The target is a bacterial transcriptional regulator.

Target sequence: MSTRERSGCPISLSLELIGDRWTLLIIRDLVFAGKRHFREFLQSDEGISSRTLAERLQTLQGEGILTRSDDPTHGLKAIYRLTEAGIDLLPVLATLGAWGSKYRKADDELARVANDLAAGGEPALAPMKEKLRAEHLGRASPADRGEISKPPPPPRFARQIKS

Starting binder sequence: DLEEFFRNRGRYSREEQLRRMAVYFEEFIRNHRVTDELLDLMEELMYAFINGDDEEAEKRFEELMEEIRRQ

Predicted structure:
Amino acid sequence: MSTRERSGCPISLSLELIGDRWTLLIIRDLVFAGKRHFREFLQSDEGISSRTLAERLQTLQGEGILTRSDDPTHGLKAIYRLTEAGIDLLPVLATLGAWGSKYRKADDELARVANDLAAGGEPALAPMKEKLRAEHLGRASPADRGEISKPPPPPRFARQIKS
Amino acid sequence: DLEEFFRNRGRYSREEQLRRMAVYFEEFIRNHRVTDELLDLMEELMYAFINGDDEEAEKRFEELMEEIRRQ
């Protein structure tokens, strides 16, 4: 990092953290696909390498966007969770998806889902944020604690956006 | 060969070690059905390489190879 004065522009400051190809896709997977483990992030359709994933997860931890903790109750070693700052990226993802559906060639079904989410505005996003807060900042769900078997992933909004 | 690479990794820069380790992992995952235990060990080994922690890398690599042999 240069010792030059950083830009004070909030967009520029944001891009220092989320301006690469992979970071918002990782957040998408945490927010919409319910992914919590390294191996789940590796399975993304975009094909992130294990090196890039590890480097991005480490950066996101150091910047306060994610936490990493051990969960030996499932035989799993590490669980990644969003912080409040990470959860606040949900509206950014919603708007980004709508923009992409309009100006990039997106699958028709995924474009419709992205547009519906963005059009729903705060009434649609607020309960999603509260669910994320409960899952990531508060008590872990029974599945995360190993009290029930991990369910198969449901069809996900994230998959519908990224294809 | 992953084991040969690991034993001789000092011949490469840290950047090249990391790049090569990631390629081996991706090829392994593509060609095998890997368990959660293997993926957890791969994750820890990748962090050891990123952090330049050779003692941790040796420990995790030994655990990884032992787990591979169990399958």
């Amino acid at each position: 990092m240069s010792t030059r004065e950083r830009s004070g522009c909030p967009i520029s400051l944001s891009l220092e953290l989320i301006g690469d190809r992979w970071t918002l896709l990782i957040i998408r997977d945490l927010v919409f696909a319910g992914k919590r483990h390294f191996r789940e992030f590796l399975q993304s359709d975009e094909g992130i390498s294990s090196r890039t994933l590890a480097e991005r997860l480490q950066t996101l931890q150091g910047e306060g966007i994610l936490t990493r903790s051990d969960d030996p109750t499932h035989g799993l070693k590490a669980i990644y969770r969003l912080t409040e700052a990470g959860i606040d990226l949900l509206p950014v993802l919603a708007t980004l998806g709508a923009w992409g559906s309009k100006y990039r060639k997106a699958d028709d079904e995924l474009a419709r889902v992205a547009n519906d989410l963005a059009a729903g505005g705060e009434p649609a996003l607020a309960p999603m944020k509260e669910k994320l807060r409960a899952e990531h900042l508060g008590r872990a769900s029974p599945a995360d604690r190993g009290e029930i078997s991990k369910p198969p992933p449901p069809p996900r909004f994230a998959r519908q956006i990224k294809s | 060969d992953l084991e040969e690479f690991f034993r001789n990794r000092g011949r490469y820069s840290r950047e090249e070690q990391l790049r090569r380790m990631a390629v081996y992992f991706e090829e392994f995952i593509r060609n095998h059905r890997v368990t959660d235990e293997l993926l957890d060990l791969m994750e820890e080994l990748m962090y050891a390489f990123i952090n330049g922690d050779d003692e941790e890398a040796e420990k995790r690599f030994e655990e990884l190879m032992e787990e591979i042999r169990r399958q």

All structures here were modeled rather than measured, so every effect on binding is a prediction.

With M46L, predicted binding improved over the starting design. Met46, in the binder's third helix, had rested against the target's Arg51 and Ala54, and the leucine kept Ala54 while trading Arg51 for Ser50. A shorter, less flexible hydrophobic side chain probably suited this patch of small residues. The variant became the reference, the best design so far and the basis for the next step.

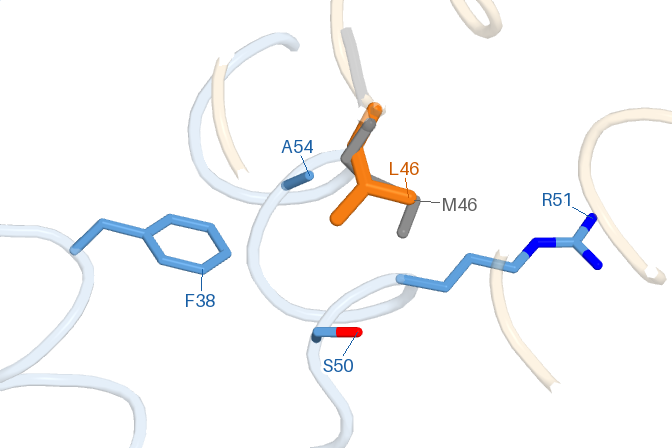
M46L, with the old side chain in gray, the new one in orange, and the target's Phe38, Ser50, Arg51 and Ala54 in blue. Throughout, dashed lines are the polar contacts of just the one model drawn; some don't hold up in repeat predictions, and the text doesn't count them.

The A22G variant, built from that reference, was predicted to be a far stronger binder. Ala22 in the second helix had pressed against the target's Arg51, which the glycine only grazed. However, the binder's Arg19 and Leu46 now reached Arg51, and its Leu18 reached the target's Glu55. Removing the methyl group may have let the surrounding surfaces settle closer together. A22G was carried forward.

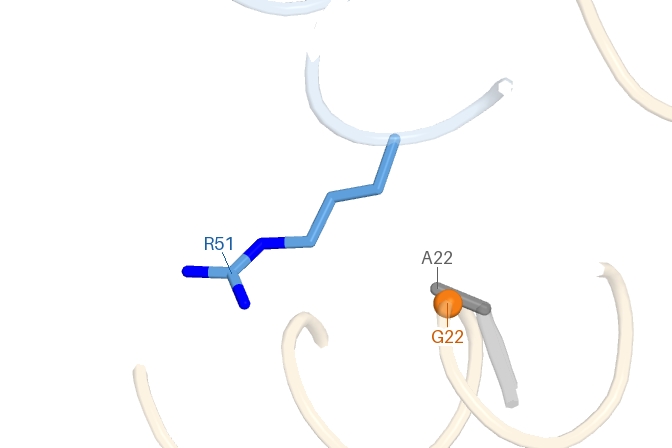
A22G beside the target's Arg51.

Next to the reference, the variant carrying R19Y and R60Q was predicted to bind worse. The binder's Arg19 had lain against the target's Arg51, but the tyrosine hardly met it. In the fourth helix, glutamine lost the faint contact that Arg60 had made with the target's Leu76. Either loss could have mattered, and neither mutation was kept.

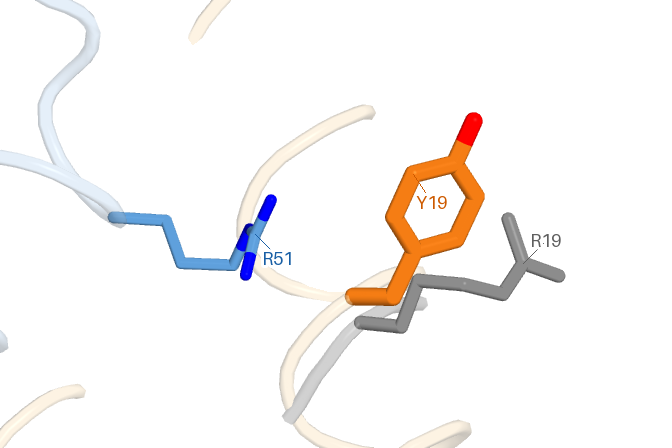
R19Y beside the target's Arg51.

Pairing I29H with E44D was strongly detrimental in the prediction. The binder's Ile29 had only brushed the target's Ser50, and histidine made no lasting contact, while Asp44 preserved the salt bridge from Glu44 to the target's Arg68. Such small changes did not explain so large a drop, and the pair was discarded.

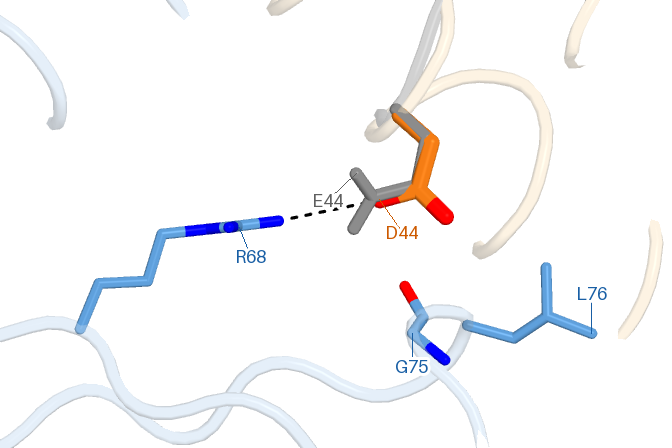
E44D with the target's Arg68, Gly75 and Leu76.

E44Y left the binder's predicted affinity about the same. The salt bridge to Arg68 disappeared, and the tyrosine lay against the target's Asp70 instead. The new packing may have made up for the lost charge pair, which suggested that this bridge was replaceable. The reference kept Glu44.

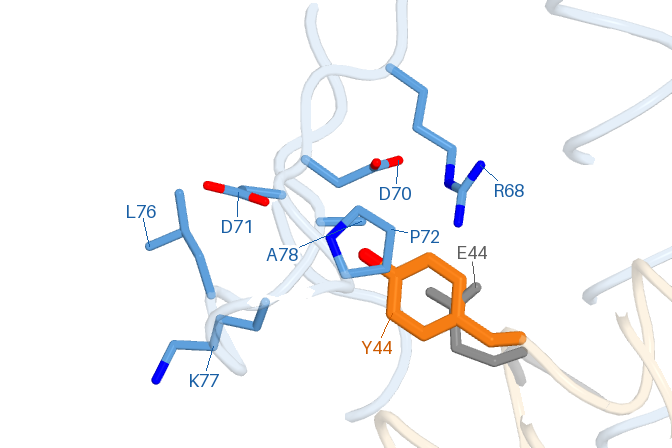
E44Y among target residues including Arg68, Asp70 and Leu76.

With E43M, predicted binding weakened sharply. Glu43, in the binder's third helix, had leaned on the target's Phe38, formed a salt bridge with Arg68 and made a hydrogen bond to Tyr80. The variant could not be placed reliably on the target, so its contacts were unknown. Methionine has no carboxylate to serve those two polar partners, a likely reason for the loss, and Glu43 stayed.

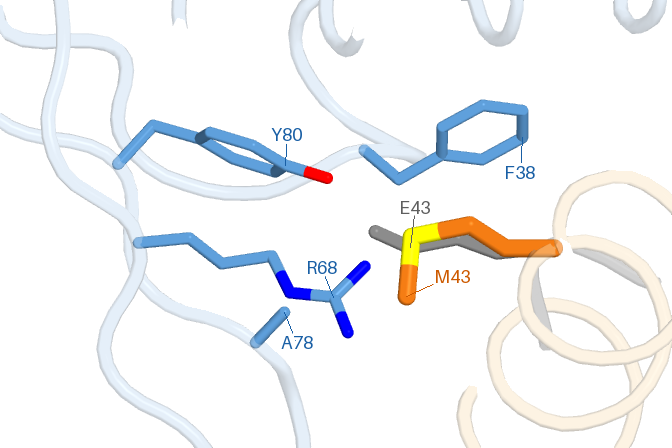
E43M with the target's Phe38, Arg68, Ala78 and Tyr80.

Made from the same reference, the E26M variant was a much weaker binder in the model. Glu26 in the second helix had touched the target's Ser49 and hydrogen-bonded to both the backbone and side chain of Ser50. Methionine touched both serines but made neither bond, and the binder's Leu46 lost Arg51. Packing alone apparently could not replace the hydrogen bonds, and the mutation was dropped.

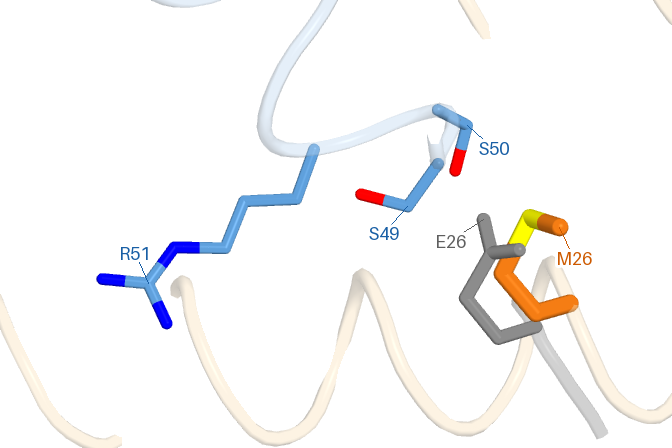
E26M with the target's Ser49, Ser50 and Arg51.

Compared with the reference, the F25N variant was expected to bind far worse. The binder's Phe25 had only skimmed the target's Ser50, whereas asparagine sat against it and made a hydrogen bond. The pose shifted, though. The binder's Asp40 gained a salt bridge to the target's Arg39 and a contact with Leu76, while its Leu18, Arg19 and Glu26 lost their packing against Glu55, Arg51 and Ser49, respectively. The phenyl ring may have helped hold the second helix in place, and it was retained.

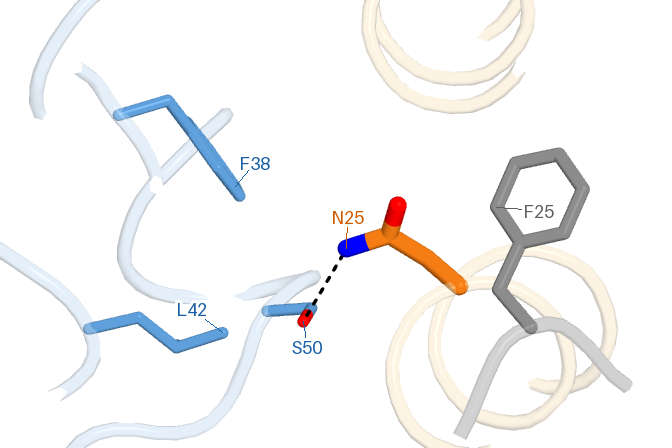
F25N with the target's Phe38, Leu42 and Ser50, the old binder laid onto the new pose.

The computed verdict on L18F with D36P was unfavorable. Phenylalanine kept the contacts of the binder's Leu18 with the target's Arg51 and Glu55. Proline still touched the target's Arg39 but lacked the salt bridge of Asp36. The binder's Asp40, Leu46 and Ile50 also lost contact with Lys77, Arg51 and Glu55, respectively. Either the bulkier ring or a proline in the third helix could have disturbed the fit, and both were set aside.

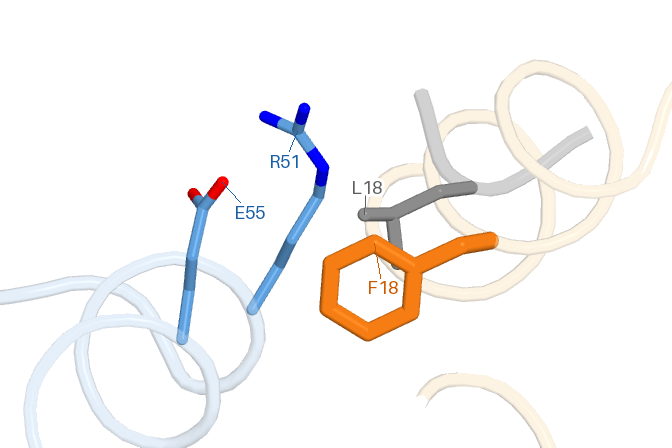
L18F with the target's Arg51 and Glu55.

E44D on its own lowered the binder's predicted affinity and was not kept. The salt bridge to the target's Arg68 survived, so the contacts gave no clear explanation, although the shorter side chain may have reached it with poorer geometry. The drop was smaller than with I29H alongside, implying that the histidine had added a cost of its own.

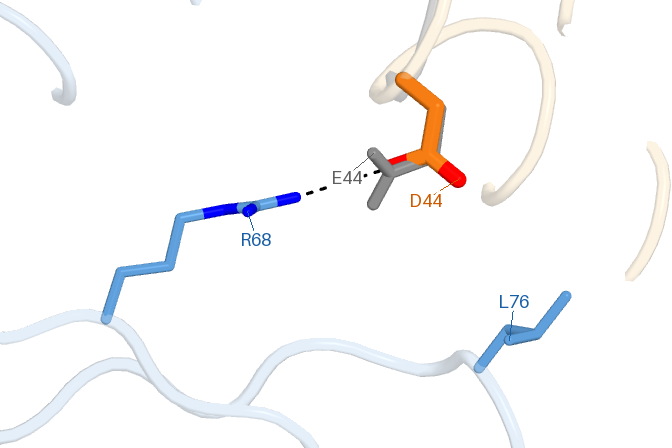
E44D with the target's Arg68 and Leu76.

With L18D, modeled binding fell steeply. Aspartate formed a salt bridge with the target's Arg51, but gave up the leucine's packing against Arg51 and Glu55. The binder's Arg19 also lost Arg51, and its Tyr47 lost a hydrogen bond to the target's Tyr80. Nonpolar cover for these long side chains seemed to be worth more than a new charge pair, so Leu18 stayed.

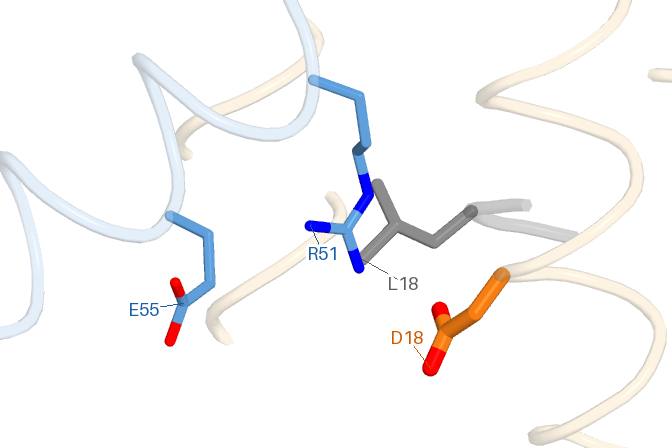
L18D with the target's Arg51 and Glu55.

The variant combining R19Y and F25E was predicted to be much weaker than the reference. Tyrosine again made only glancing contact with the target's Arg51, and the binder's Leu46 lost that residue too. Glu25 remained as marginal to the target's Ser50 as the phenylalanine had been. The result fitted a structural role for Phe25, but the two effects could not be separated, and neither mutation was adopted.

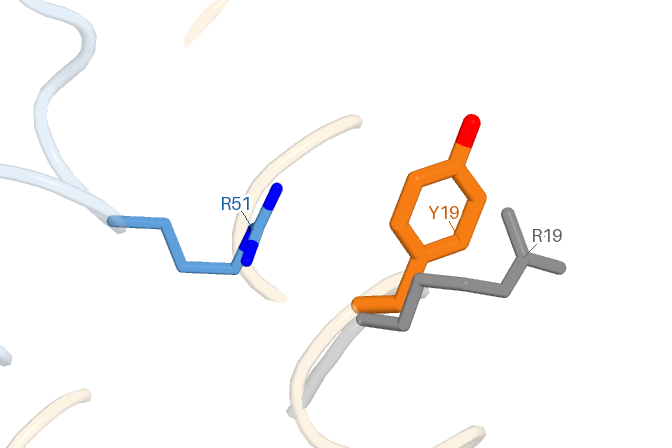
R19Y and the target's Arg51.

Next to the reference, the variant with L18A and E44A bound far worse in the model. Ala18 scarcely reached the target's Arg51 and no longer met Glu55, and Ala44 lost the Arg68 salt bridge with nothing in its place. The binder's Glu26 gained packing against Ser50, while its Ile50 lost the target's Gln58. Trimming both side chains probably removed too much interface, and the reference was unchanged.

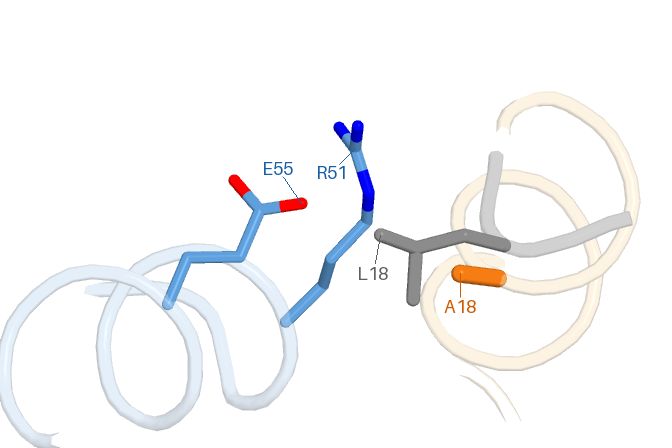
L18A with the target's Arg51 and Glu55.

Together, R19K and I29V were judged strongly detrimental to predicted binding. Lysine still lay against the target's Arg51, valine lost the light touch on Ser50, and the binder's Asp40 lost the target's Lys77. These modest changes did not account for the size of the effect. Ile29 may have supported the binder's own fold, but it was never changed alone. Both mutations were dropped.

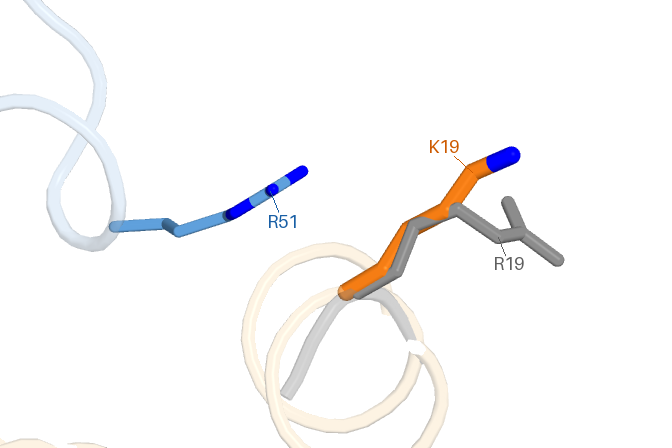
R19K beside the target's Arg51.

E43R made the binder far less potent in the prediction. Arginine kept the contact with the target's Phe38 and found a hydrogen bond to the Leu76 backbone, but it lost the bond to Tyr80 and put a positive charge beside Arg68. The backbones of the binder's Val34 and Thr35 gained hydrogen bonds to the target's Arg39, while its Arg19 and Ile50 lost Arg51 and Gln58. As with methionine, the missing carboxylate was the likely cause, here compounded by repulsion. Glu43 was kept.

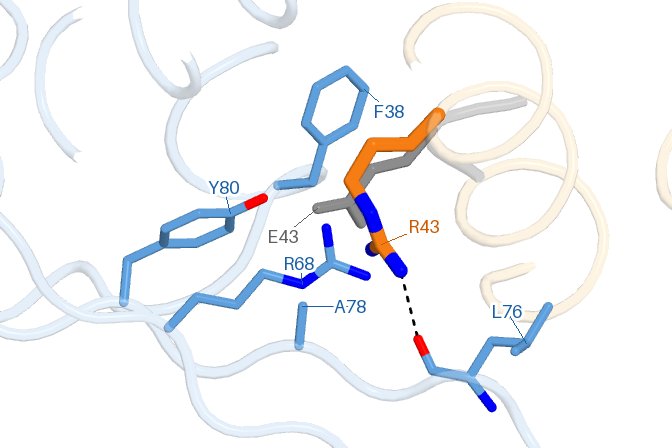
E43R with the target's Phe38, Arg68, Leu76, Ala78 and Tyr80.

With E26T, predicted binding weakened greatly. Threonine hardly reached the target's Ser49 and made neither hydrogen bond to Ser50, and a new bond from the binder's Tyr47 to the target's Gln61 did not compensate. A small polar group evidently could not stand in for the carboxylate, and the mutation was rejected.

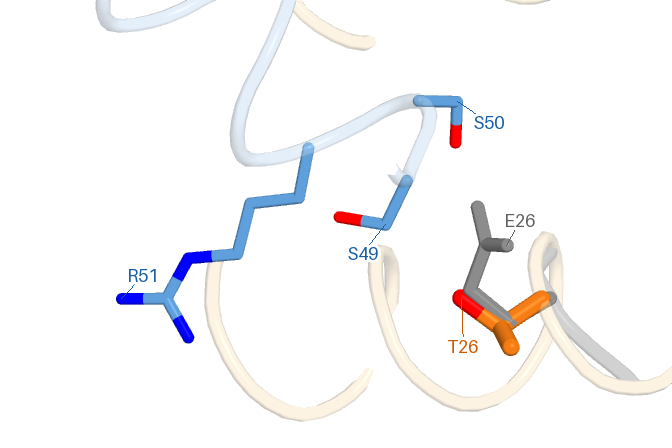
E26T with the target's Ser49, Ser50 and Arg51.

Built from the reference, the variant with E26D and L39Y was the stronger binder in the model. Aspartate preserved the Ser49 contact and both hydrogen bonds to Ser50. In the third helix, Tyr39 kept the leucine's contact with the target's Arg39 and extended to Leu42. The binder's Glu15 gained a salt bridge to Arg51, the Gly22 backbone bonded to Ser50, and Asp40 met Leu76, although Arg19 and Leu46 lost Arg51 and Ile50 lost Gln58. A shorter acid drawing the second helix closer and a larger ring covering more surface could each have helped. Both mutations entered the new reference.

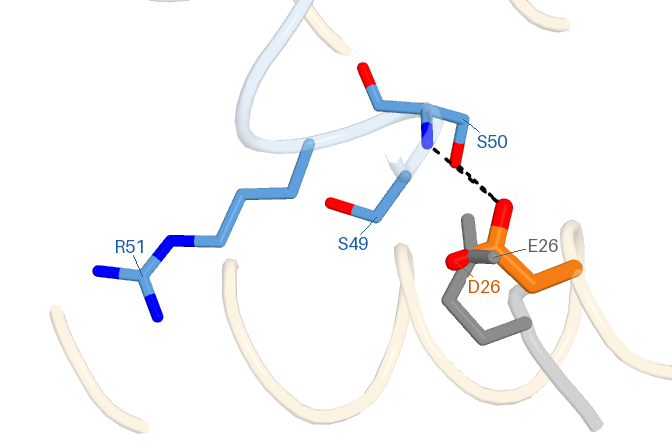
E26D with the target's Ser49, Ser50 and Arg51.

Against this reference, the D36S variant was expected to bind about equally well. The binder's Asp36 had packed and formed a salt bridge with the target's Arg39, which serine only brushed. That charge pair apparently contributed little, perhaps because water competed for it. Asp36 was retained.

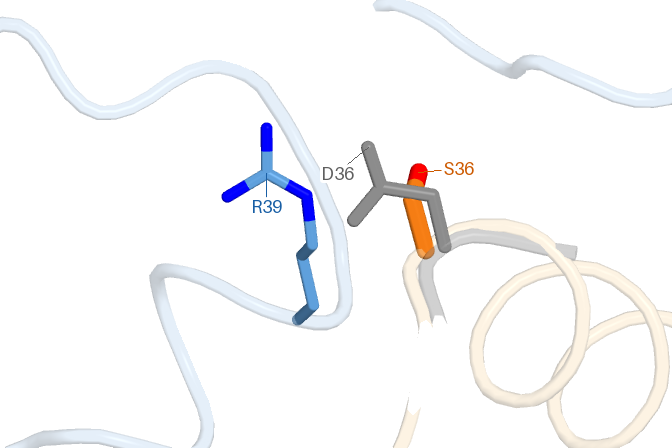
D36S beside the target's Arg39.

The best design overall carried A22G, E26D, L39Y and M46L. It was predicted to bind far better than the starting design, with a confidently modeled interface.

Final binder sequence: DLEEFFRNRGRYSREEQLRRMGVYFDEFIRNHRVTDELYDLMEELLYAFINGDDEEAEKRFEELMEEIRRQ

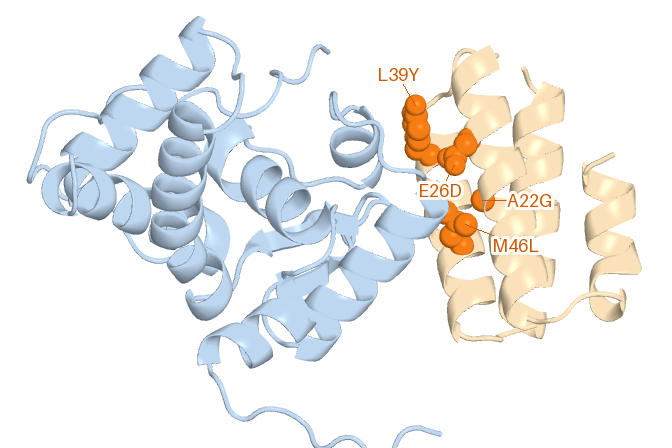
The final complex, with the target in pale blue, the binder in pale orange, and the side chains that differ from the start as orange spheres.

For this target, the predictions favored two acidic anchors on the binder: Glu43, facing the target's Arg68 and Tyr80, and a carboxylate at position 26, hydrogen-bonded to Ser50. Around the target's Ser50, Arg51, Ala54 and Glu55, they favored a close fit, with glycine at binder position 22 and leucines at 18 and 46. Tyrosine at 39 covered the target's Arg39 and Leu42, though its benefit was seen only together with Asp26. The binder's Glu15, Tyr47, Ile50 and Asn51 also lined the interface but were never varied.

The models were more tolerant at position 36, which accepted serine, and at 44, which accepted tyrosine but not aspartate. They argued against removing either anchor's charge, placing a positive charge beside Arg68, or exchanging Leu18 for an acid. Phe25 seemed best left alone despite its slight contact, as did Arg19 and Ile29 on the weaker evidence of paired mutations. A new hydrogen bond or salt bridge was no guarantee of better predicted binding when it came at the expense of existing packing.